The target is a bacterial toxin of the BrnT family.

Target sequence: MPSDIVCTVQENYVEHYSLGMEFEWDETKAATNQKKHGVSFEEAKTVFDNPLALIFDDEEHSVDEHREIIIGHSRNNRLLLVSYTERPNAIRIISARLATRREREDYEQNAF

Starting nanobody, numbered sequentially along the chain: EVQLVESGGGLVQAGGSLRLSCVASGISGRLKNMAWYRQPPGNERDWVATIIASVTTYADSVKGRFTVSRDNAKNTLYLQMNSLEPEDTATYYCWDVQRNIWGQGTLVTVSS

Co-folded model of the target and the binder:
């Protein structure tokens, strides 16, 4: 039943009011990440709404593109590290996981 | 030493537009998590907008009228303010959230 597409009024409203970047990711990587780390990319993108998030360069993986890591609490109140890259009109999420104890301590002390 | 300097404030009639700038100097890297706050006369500072990795978020009172952007080549944060209302009268501050550094503020007065 193609009704999901027919109920598009809400989707169009959301696009007009987003004011921000689109998010994108590889669905196979998202599934693998969920299985391995217990974190969905849908949850990971909510970290970008957190005004207390911190951003660091990911020098180890910035060969052909500038990769960054954002650390912050998701909407589910979990402290995540999300690896991503910026594209002109989108943020590409690459991986996401829970912060380690050391990373949480550094985050809570503003030691970054 | 990192310093933030806001500019672009002034007197404007209701319905008008202004663009504020926040120039960061002394930075050894990119601007990361940045925000705009405002302090109306006789009141406390209120959050206006945040930009994290080009994801923008806004207070309900300014959604659709204000747009935050960033020029990393110039280490400059912008706030485009359209359809200004007298209630937008305030001193506007930029904040480098990650470094916990505030600018000096720029006064915006919206007359009716």
């Amino acid at each position: 039943m193609p009704s999901d597409i027919v109920c598009t009024v809400q989707e169009n409203y959301v696009e007009h009011y987003s004011l921000g970047m689109e998010f994108e990711w590889d669905e196979t990587k998202a599934a693998t990440n969920q299985k391995k780390h217990g974190v969905s990319f849908e949850e990971a993108k909510t970290v970008f709404d957190n005004p207390l998030a911190l951003i660091f360069d990911d020098e180890e993986h910035s060969v052909d593109e500038h990769r960054e890591i954002i650390i912050g609490h998701s909407r589910n109140n979990r402290l995540l590290l999300v690896s991503y890259t910026e594209r002109p009109n989108a943020i590409r999420i690459i991986s996401a996981r829970l912060a380690t104890r050391r990373e949480r301590e550094d985050y809570e002390q503003n030691a970054f | 030493e990192v310093q933030l300097v806001e500019s672009g404030g002034g007197l404007v009639q209701a319905g008008g537009s202004l663009r504020l700038s926040c120039v960061a100097s002394g930075i050894s890297g990119r601007l990361k998590n940045m925000a705009w706050y405002r302090q109306p006369p006789g009141n406390e500072r209120d959050w206006v907008a945040t930009i994290i990795a080009s994801v923008t978020t806004y207070a309900d009172s300014v959604k659709g009228r204000f747009t935050v952007s960033r020029d990393n080549a110039k280490n400059t944060l912008y706030l485009q303010m359209n359809s200004l209302e007298p209630e937008d009268t305030a001193t506007y501050y930029c904040w480098d959230v990650q470094r916990n550094i505030w600018g000096q503020g720029t006064l915006v007065t919206v007359s009716s």

All structures and outcomes described here come from computation, and none from measured binding.

## Candidate 1

Two mutations in the binder's CDR2, Thr50 to Ser and Val55 to Thr, were predicted to be severely damaging, and no reliable binding mode emerged. Thr50 had rested on the target's Pro51, and Val55 against its Phe23 and Phe48. Threonine matches valine in shape but brings a hydroxyl, which may have suited those aromatic rings poorly. The starting design remained the current lead.

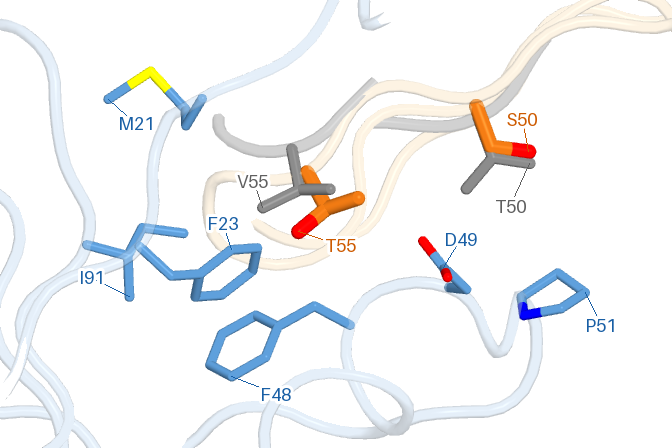
Val55 to Thr and Thr50 to Ser, overlaid on the earlier pose near target Phe23, Phe48 and Pro51, with old side chains gray, new ones orange and target residues blue. Throughout, dashed lines are the polar contacts of just the one model drawn; the description keeps to bonds found in a majority of the models.

## Candidate 2

Ile52 to Val and Ala53 to Val, both in CDR2, were predicted to be tolerated, with essentially no change. The shorter residue 52 only grazed the target's Pro51 and Ile55, while the larger residue 53 kept target Phe48 and Tyr84 and reached Glu86 and Ile91. Contacts with target His66 and Leu19 disappeared. Gains and losses may have cancelled, and neither mutation was kept.

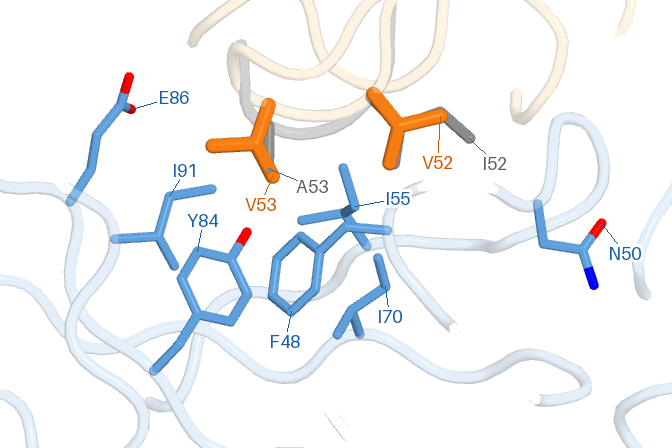
Ala53 to Val and Ile52 to Val, with target Phe48, Ile55, Tyr84 and Ile91.

## Candidate 3

With Ile52 to Tyr and Tyr58 to Arg, predicted affinity fell sharply, and the complex could not be modelled with confidence. Ile52 had lain against the target's Pro51 and Ile55, where a tyrosine ring may have lacked room. Arginine also put a charge where Tyr58 had covered the target's nonpolar Leu19. Both were discarded.

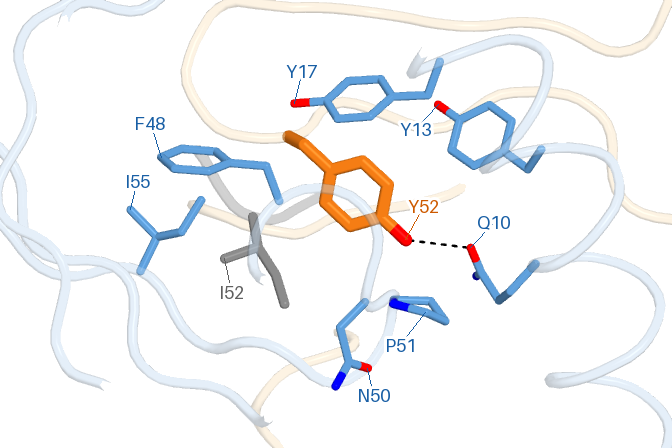
Ile52 to Tyr, with target Phe48, Pro51 and Ile55.

## Candidate 4

Asn33 to Phe in CDR1, paired with Tyr58 to Asn, brought a large predicted loss and left the binder's placement uncertain. Asn33 had hydrogen-bonded to the target backbone at Pro51 and Ala53, which a phenylalanine side chain cannot do. Asparagine at 58 also offered less surface to target Leu19. The current lead stood.

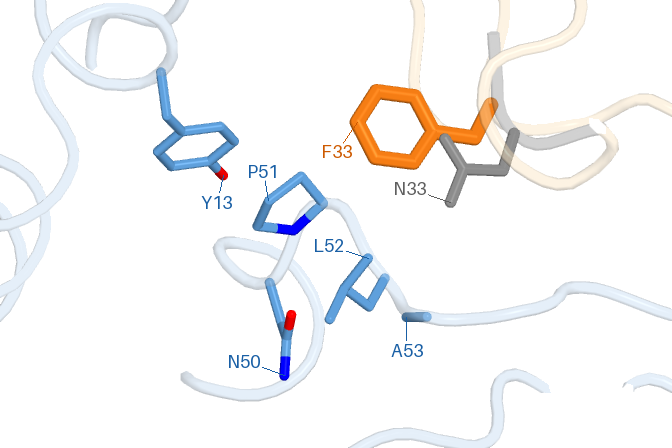
Asn33 to Phe, beside target Pro51, Leu52 and Ala53.

## Candidate 5

Asn33 to Leu and Val55 to Met were predicted to be heavily damaging, with no dependable pose, and were dropped. Leucine is close to asparagine in size but cannot supply its hydrogen bonds to the target backbone. Methionine kept position 55 nonpolar, although its longer chain may have fitted less neatly against the target's Phe23 and Phe48.

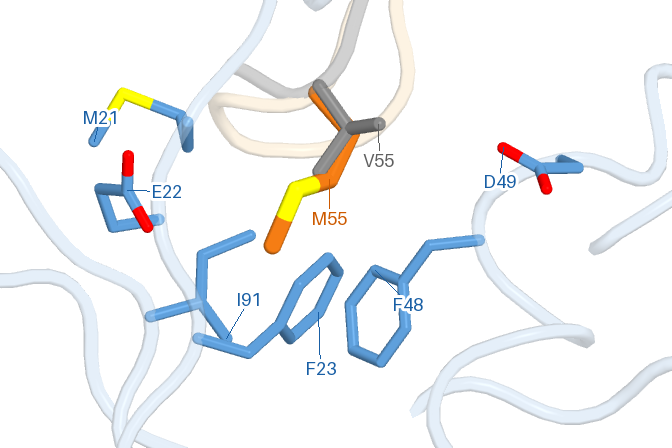
Val55 to Met, overlaid on the earlier pose among target Met21, Phe23 and Phe48.

## Candidate 6

Ser54 to Tyr, Val55 to Ile and Thr57 to Ile in CDR2, together with Val97 to Leu in CDR3, lowered predicted affinity steeply. No convincing complex formed. Ser54 and Val55 had sat against the target's Met21 and phenylalanines, while Thr57 and Val97 had only brushed its Asp49 and Pro51. Every side chain grew, so crowding was a plausible cause. None was retained.

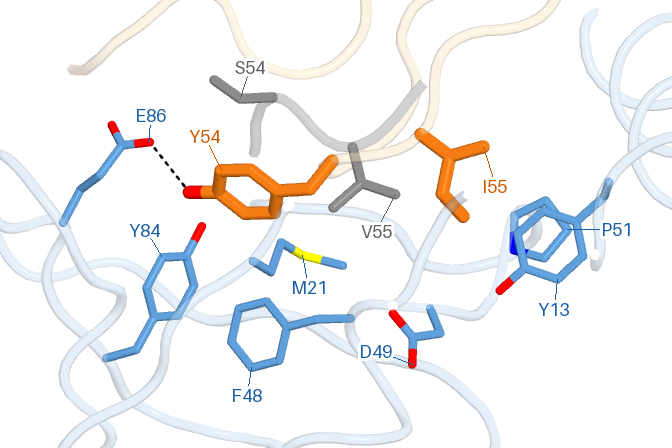
Val55 to Ile and Ser54 to Tyr, near target Met21, Phe48 and Glu86.

## Candidate 7

Asn33 to Ser, Ser54 to Ile, Val97 to Ser and Gln98 to Asn were predicted to be advantageous, and all four entered the current lead. The pose shifted. Where Ser54 had packed only on the target's Met21, isoleucine also reached Glu86, Asn89, Ala90 and Ile91. Ser33 kept the hydrogen bond to the backbone of target Ala53 but gave up that to Pro51, and Ser97 now bonded to the Ala53 backbone too. Like the glutamine before it, Asn98 lay on target Leu54 and bonded to the backbone of Ile55.

Binder Ile52 gained target Phe48 and Trp95 met target Leu52, while binder Ala53 left Phe48, Tyr58 left Leu19, and Arg70 lost its salt bridge to Glu86. Broader nonpolar packing and the new backbone bond probably outweighed these losses, though no single mutation could be credited.

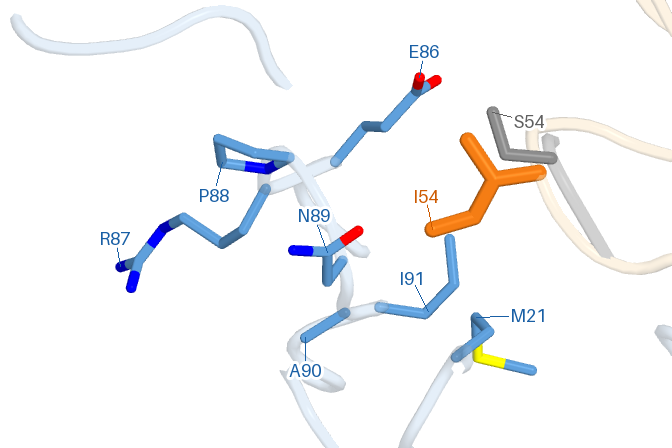
Ser54 to Ile, with target Met21, Glu86, Asn89, Ala90 and Ile91.

## Candidate 8

Arg30 to Lys in CDR1 and Asn98 to Pro in CDR3 gave a large predicted loss, without a trustworthy pose, and were set aside. Arg30 had formed salt bridges with the target's Asp57 and Glu68 and a hydrogen bond to His66; lysine at least preserved its charge. Proline seemed the likelier culprit, since it lacks a hydrogen-bond donor and constrains the loop where Asn98 had bonded to the target's Ile55 backbone.

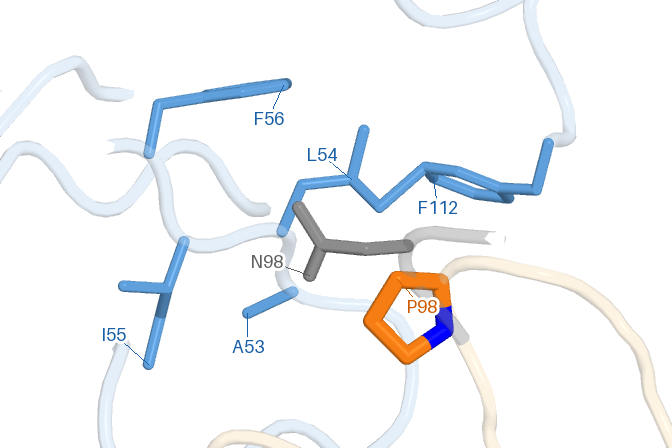
Asn98 to Pro, beside target Leu54, Ile55 and Phe56.

## Candidate 9

Predicted affinity dropped far below the current lead's when Ser33 to Phe, Ile52 to Leu and Ser97 to Ala were combined, and the binder found no settled position. Both hydroxyls that had bonded to the target's Ala53 backbone were gone, a plausible reason for the loss. Leucine also changed the branching of the side chain facing target Phe48 and Ile55. All three were rejected.

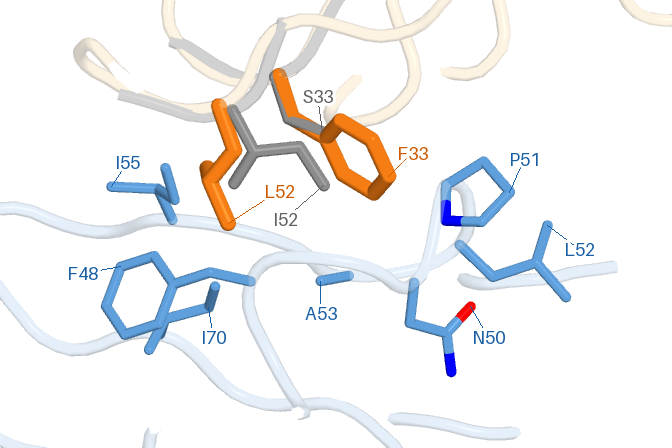
Ile52 to Leu and Ser33 to Phe, overlaid on the earlier pose near target Phe48, Ala53 and Ile55.

## Candidate 10

Ile52 to Phe, Ile54 to Leu, Val55 to Trp and Asn100 to Phe were predicted to be strongly damaging and went no further. The docking was unreliable. The three CDR2 residues had already been in close contact around the target's Met21 and Phe48, so rings at 52 and 55 may have overfilled that space. Asn100, in CDR3, had only skimmed target Phe112.

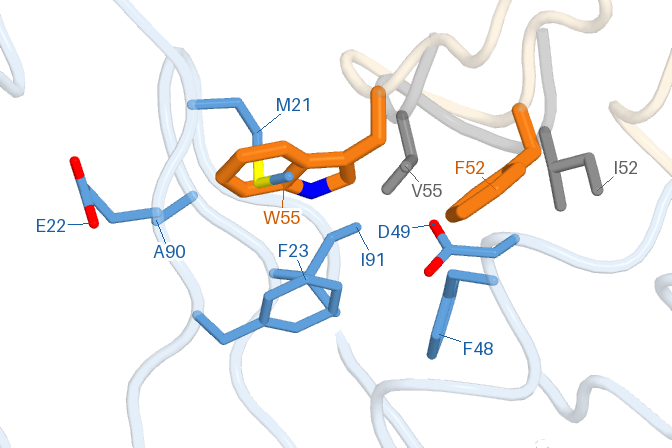
Val55 to Trp and Ile52 to Phe, overlaid on the earlier pose near target Met21, Phe23 and Phe48.

## Candidate 11

Ile52 to Val and Thr57 to Asn produced a predicted gain, and both joined the current lead. Val52 held on to the target's Phe48 but no longer packed on Ile55, and binder Ala53 regained Phe48. Asn57 kept threonine's contact with target Asp49 and added a hydrogen bond, as an amide can readily do with a carboxylate. Valine at 52 had appeared in a neutral pair earlier, which hinted that Asn57 mattered, but the surrounding sequence had since changed.

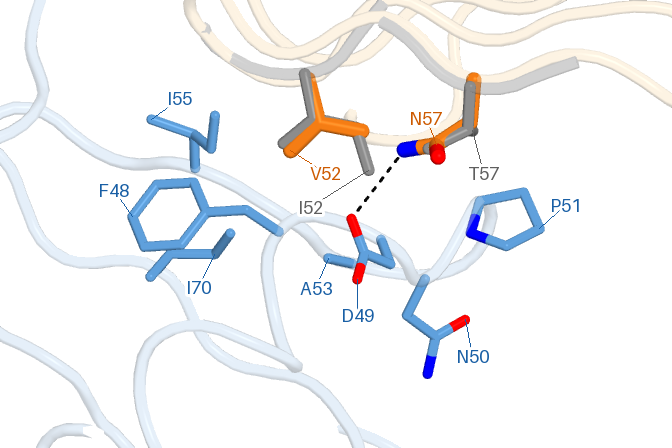
Ile52 to Val and Thr57 to Asn, with target Phe48, Asp49 and Ile55.

## Candidate 12

Ser33 to Asp with Thr50 to Ile caused a steep predicted loss and yielded no credible pose. Aspartate cannot donate a hydrogen bond as Ser33 could, and its charge may have been unwelcome beside the target's Ala53 backbone. Isoleucine added bulk where Thr50 already touched target Pro51. The current lead was unchanged.

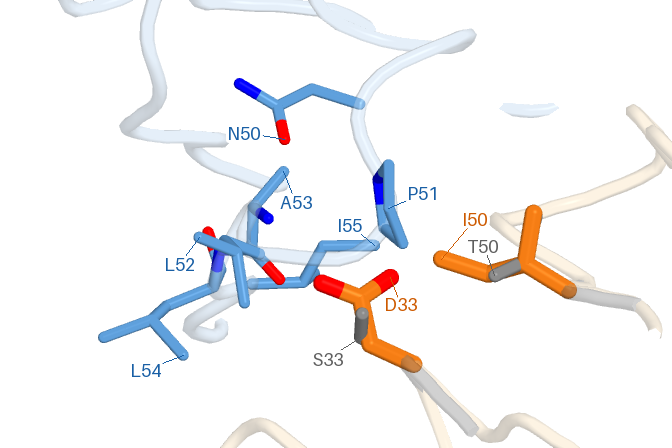
Ser33 to Asp and Thr50 to Ile, overlaid on the earlier pose near target Pro51 and Ala53.

## Candidate 13

Arg30 to Glu, Ile54 to Leu, Val55 to Met and Asn100 to Leu were predicted to be very damaging, and none was adopted. By now Arg30 had only glancing contact with the target's His66, but glutamate placed a negative charge near target Glu68, suggesting repulsion. Leu54 lost target Asn89 and Ala90, Met55 kept Met21 and Phe48, and Leu100 settled on Asn110.

The pose moved, bringing Ser33 against target Leu54 but separating Val52 from Phe48 and Trp95 from Leu52, and breaking the hydrogen bond from Asn57 to Asp49. The new packing apparently did not compensate.

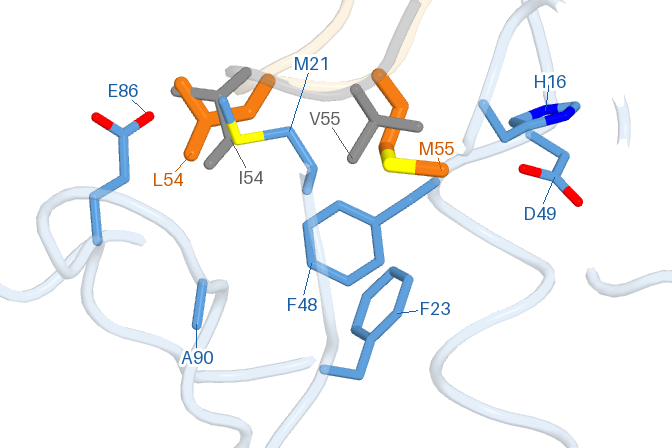
Ile54 to Leu and Val55 to Met, with target Met21, Phe48, Glu86 and Ala90.

## Candidate 14

With Arg30 to Lys, Thr50 to Ala and Thr56 to Tyr, predicted affinity rose, and all three passed into the current lead. Neither Lys30 nor Tyr56 made a lasting target contact. Ala50 still touched the target's Pro51, and the binder's framework Trp47 now did too, perhaps because the smaller neighbour let it approach. Asn57 moved its hydrogen bond from target Asp49 to the Phe48 backbone, Asn100 packed against Asn110, and Ile54 let go of Glu86 and Asn89. These exchanges did not clearly explain the gain.

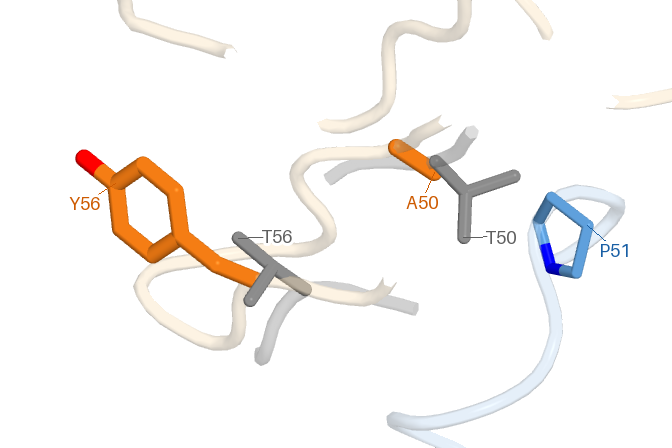
Thr50 to Ala and Thr56 to Tyr, with target Pro51.

## Candidate 15

Val52 to Thr, Ile54 to Ser, Tyr56 to Thr and Ser97 to Val led to a plain predicted loss and were not kept. Thr52 made only faint contact with the target's Phe48. Ser54 hydrogen-bonded to target Glu86 but surrendered the packing on Met21, Ala90 and Ile91, while Val97 traded the bond to the Ala53 backbone for contact with target Leu52. Residue 56 stayed free of steady contacts, and Asn98 and Asn100 lost packing on target Ile55 and Asn110. The pattern suggested that positions 52 and 54 suited nonpolar side chains, and 97 a polar one.

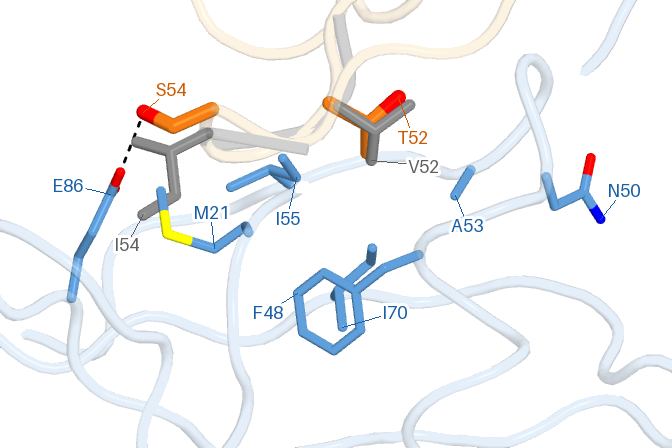
Val52 to Thr and Ile54 to Ser, with target Met21, Phe48 and Glu86.

## Candidate 16

Lys32 to Met, Asn57 to Phe and Asn100 to Tyr were predicted to be severely damaging, leaving no well-defined complex, and were discarded. Lys32, in CDR1, had lain along the target's Ile55 and formed salt bridges with Asp57 and Glu68; methionine could imitate the packing but not the charge. Phenylalanine removed the amide of Asn57, which had bonded to the target's Phe48 backbone, and tyrosine added bulk beside target Asn110. Any of these could have contributed.

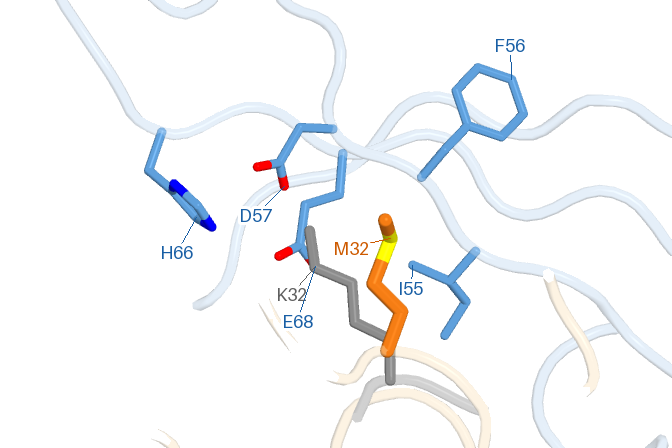
Lys32 to Met, with target Ile55, Asp57 and Glu68.

## What the predictions favor

Candidate 14 was the best design overall, with a confidently modelled interface and a large predicted gain over the start. It combined the mutations of candidates 7, 11 and 14.

Final sequence: EVQLVESGGGLVQAGGSLRLSCVASGISGKLKSMAWYRQPPGNERDWVAAIVAIVYNYADSVKGRFTVSRDNAKNTLYLQMNSLEPEDTATYYCWDSNRNIWGQGTLVTVSS

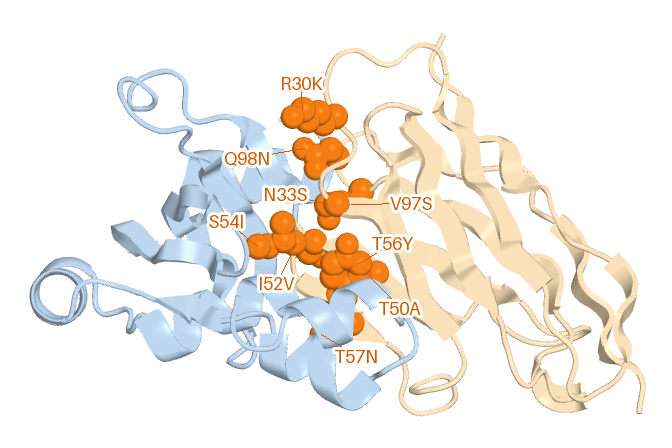
The final complex, with the target pale blue, the binder pale orange and the side chains that differ from the start as orange spheres.

The predictions favored compact nonpolar CDR2 side chains around the target's helical Phe48 and the nearby Met21, Tyr84, Ala90 and Ile91: Val52, Ala53, Ile54 and Val55. Binder Ala50 and Trp47 covered the target's loop residue Pro51.

Small polar side chains were favored facing the target backbone, with Ser33 and Ser97 bonding to Ala53, Asn57 to Phe48 and Asn98 to Ile55. Binder Lys32 supplied a positive charge for the target's strand residues Asp57 and Glu68, and Asn100 rested on its Asn110.

The predictions argued against aromatic rings at binder positions 33, 52 and 55, proline at 98, acidic residues at 30 or 33, and loss of the charge at 32. Every candidate that replaced Val55 also showed a large predicted loss. Because mutations always came in groups, these preferences remained inferences from combinations.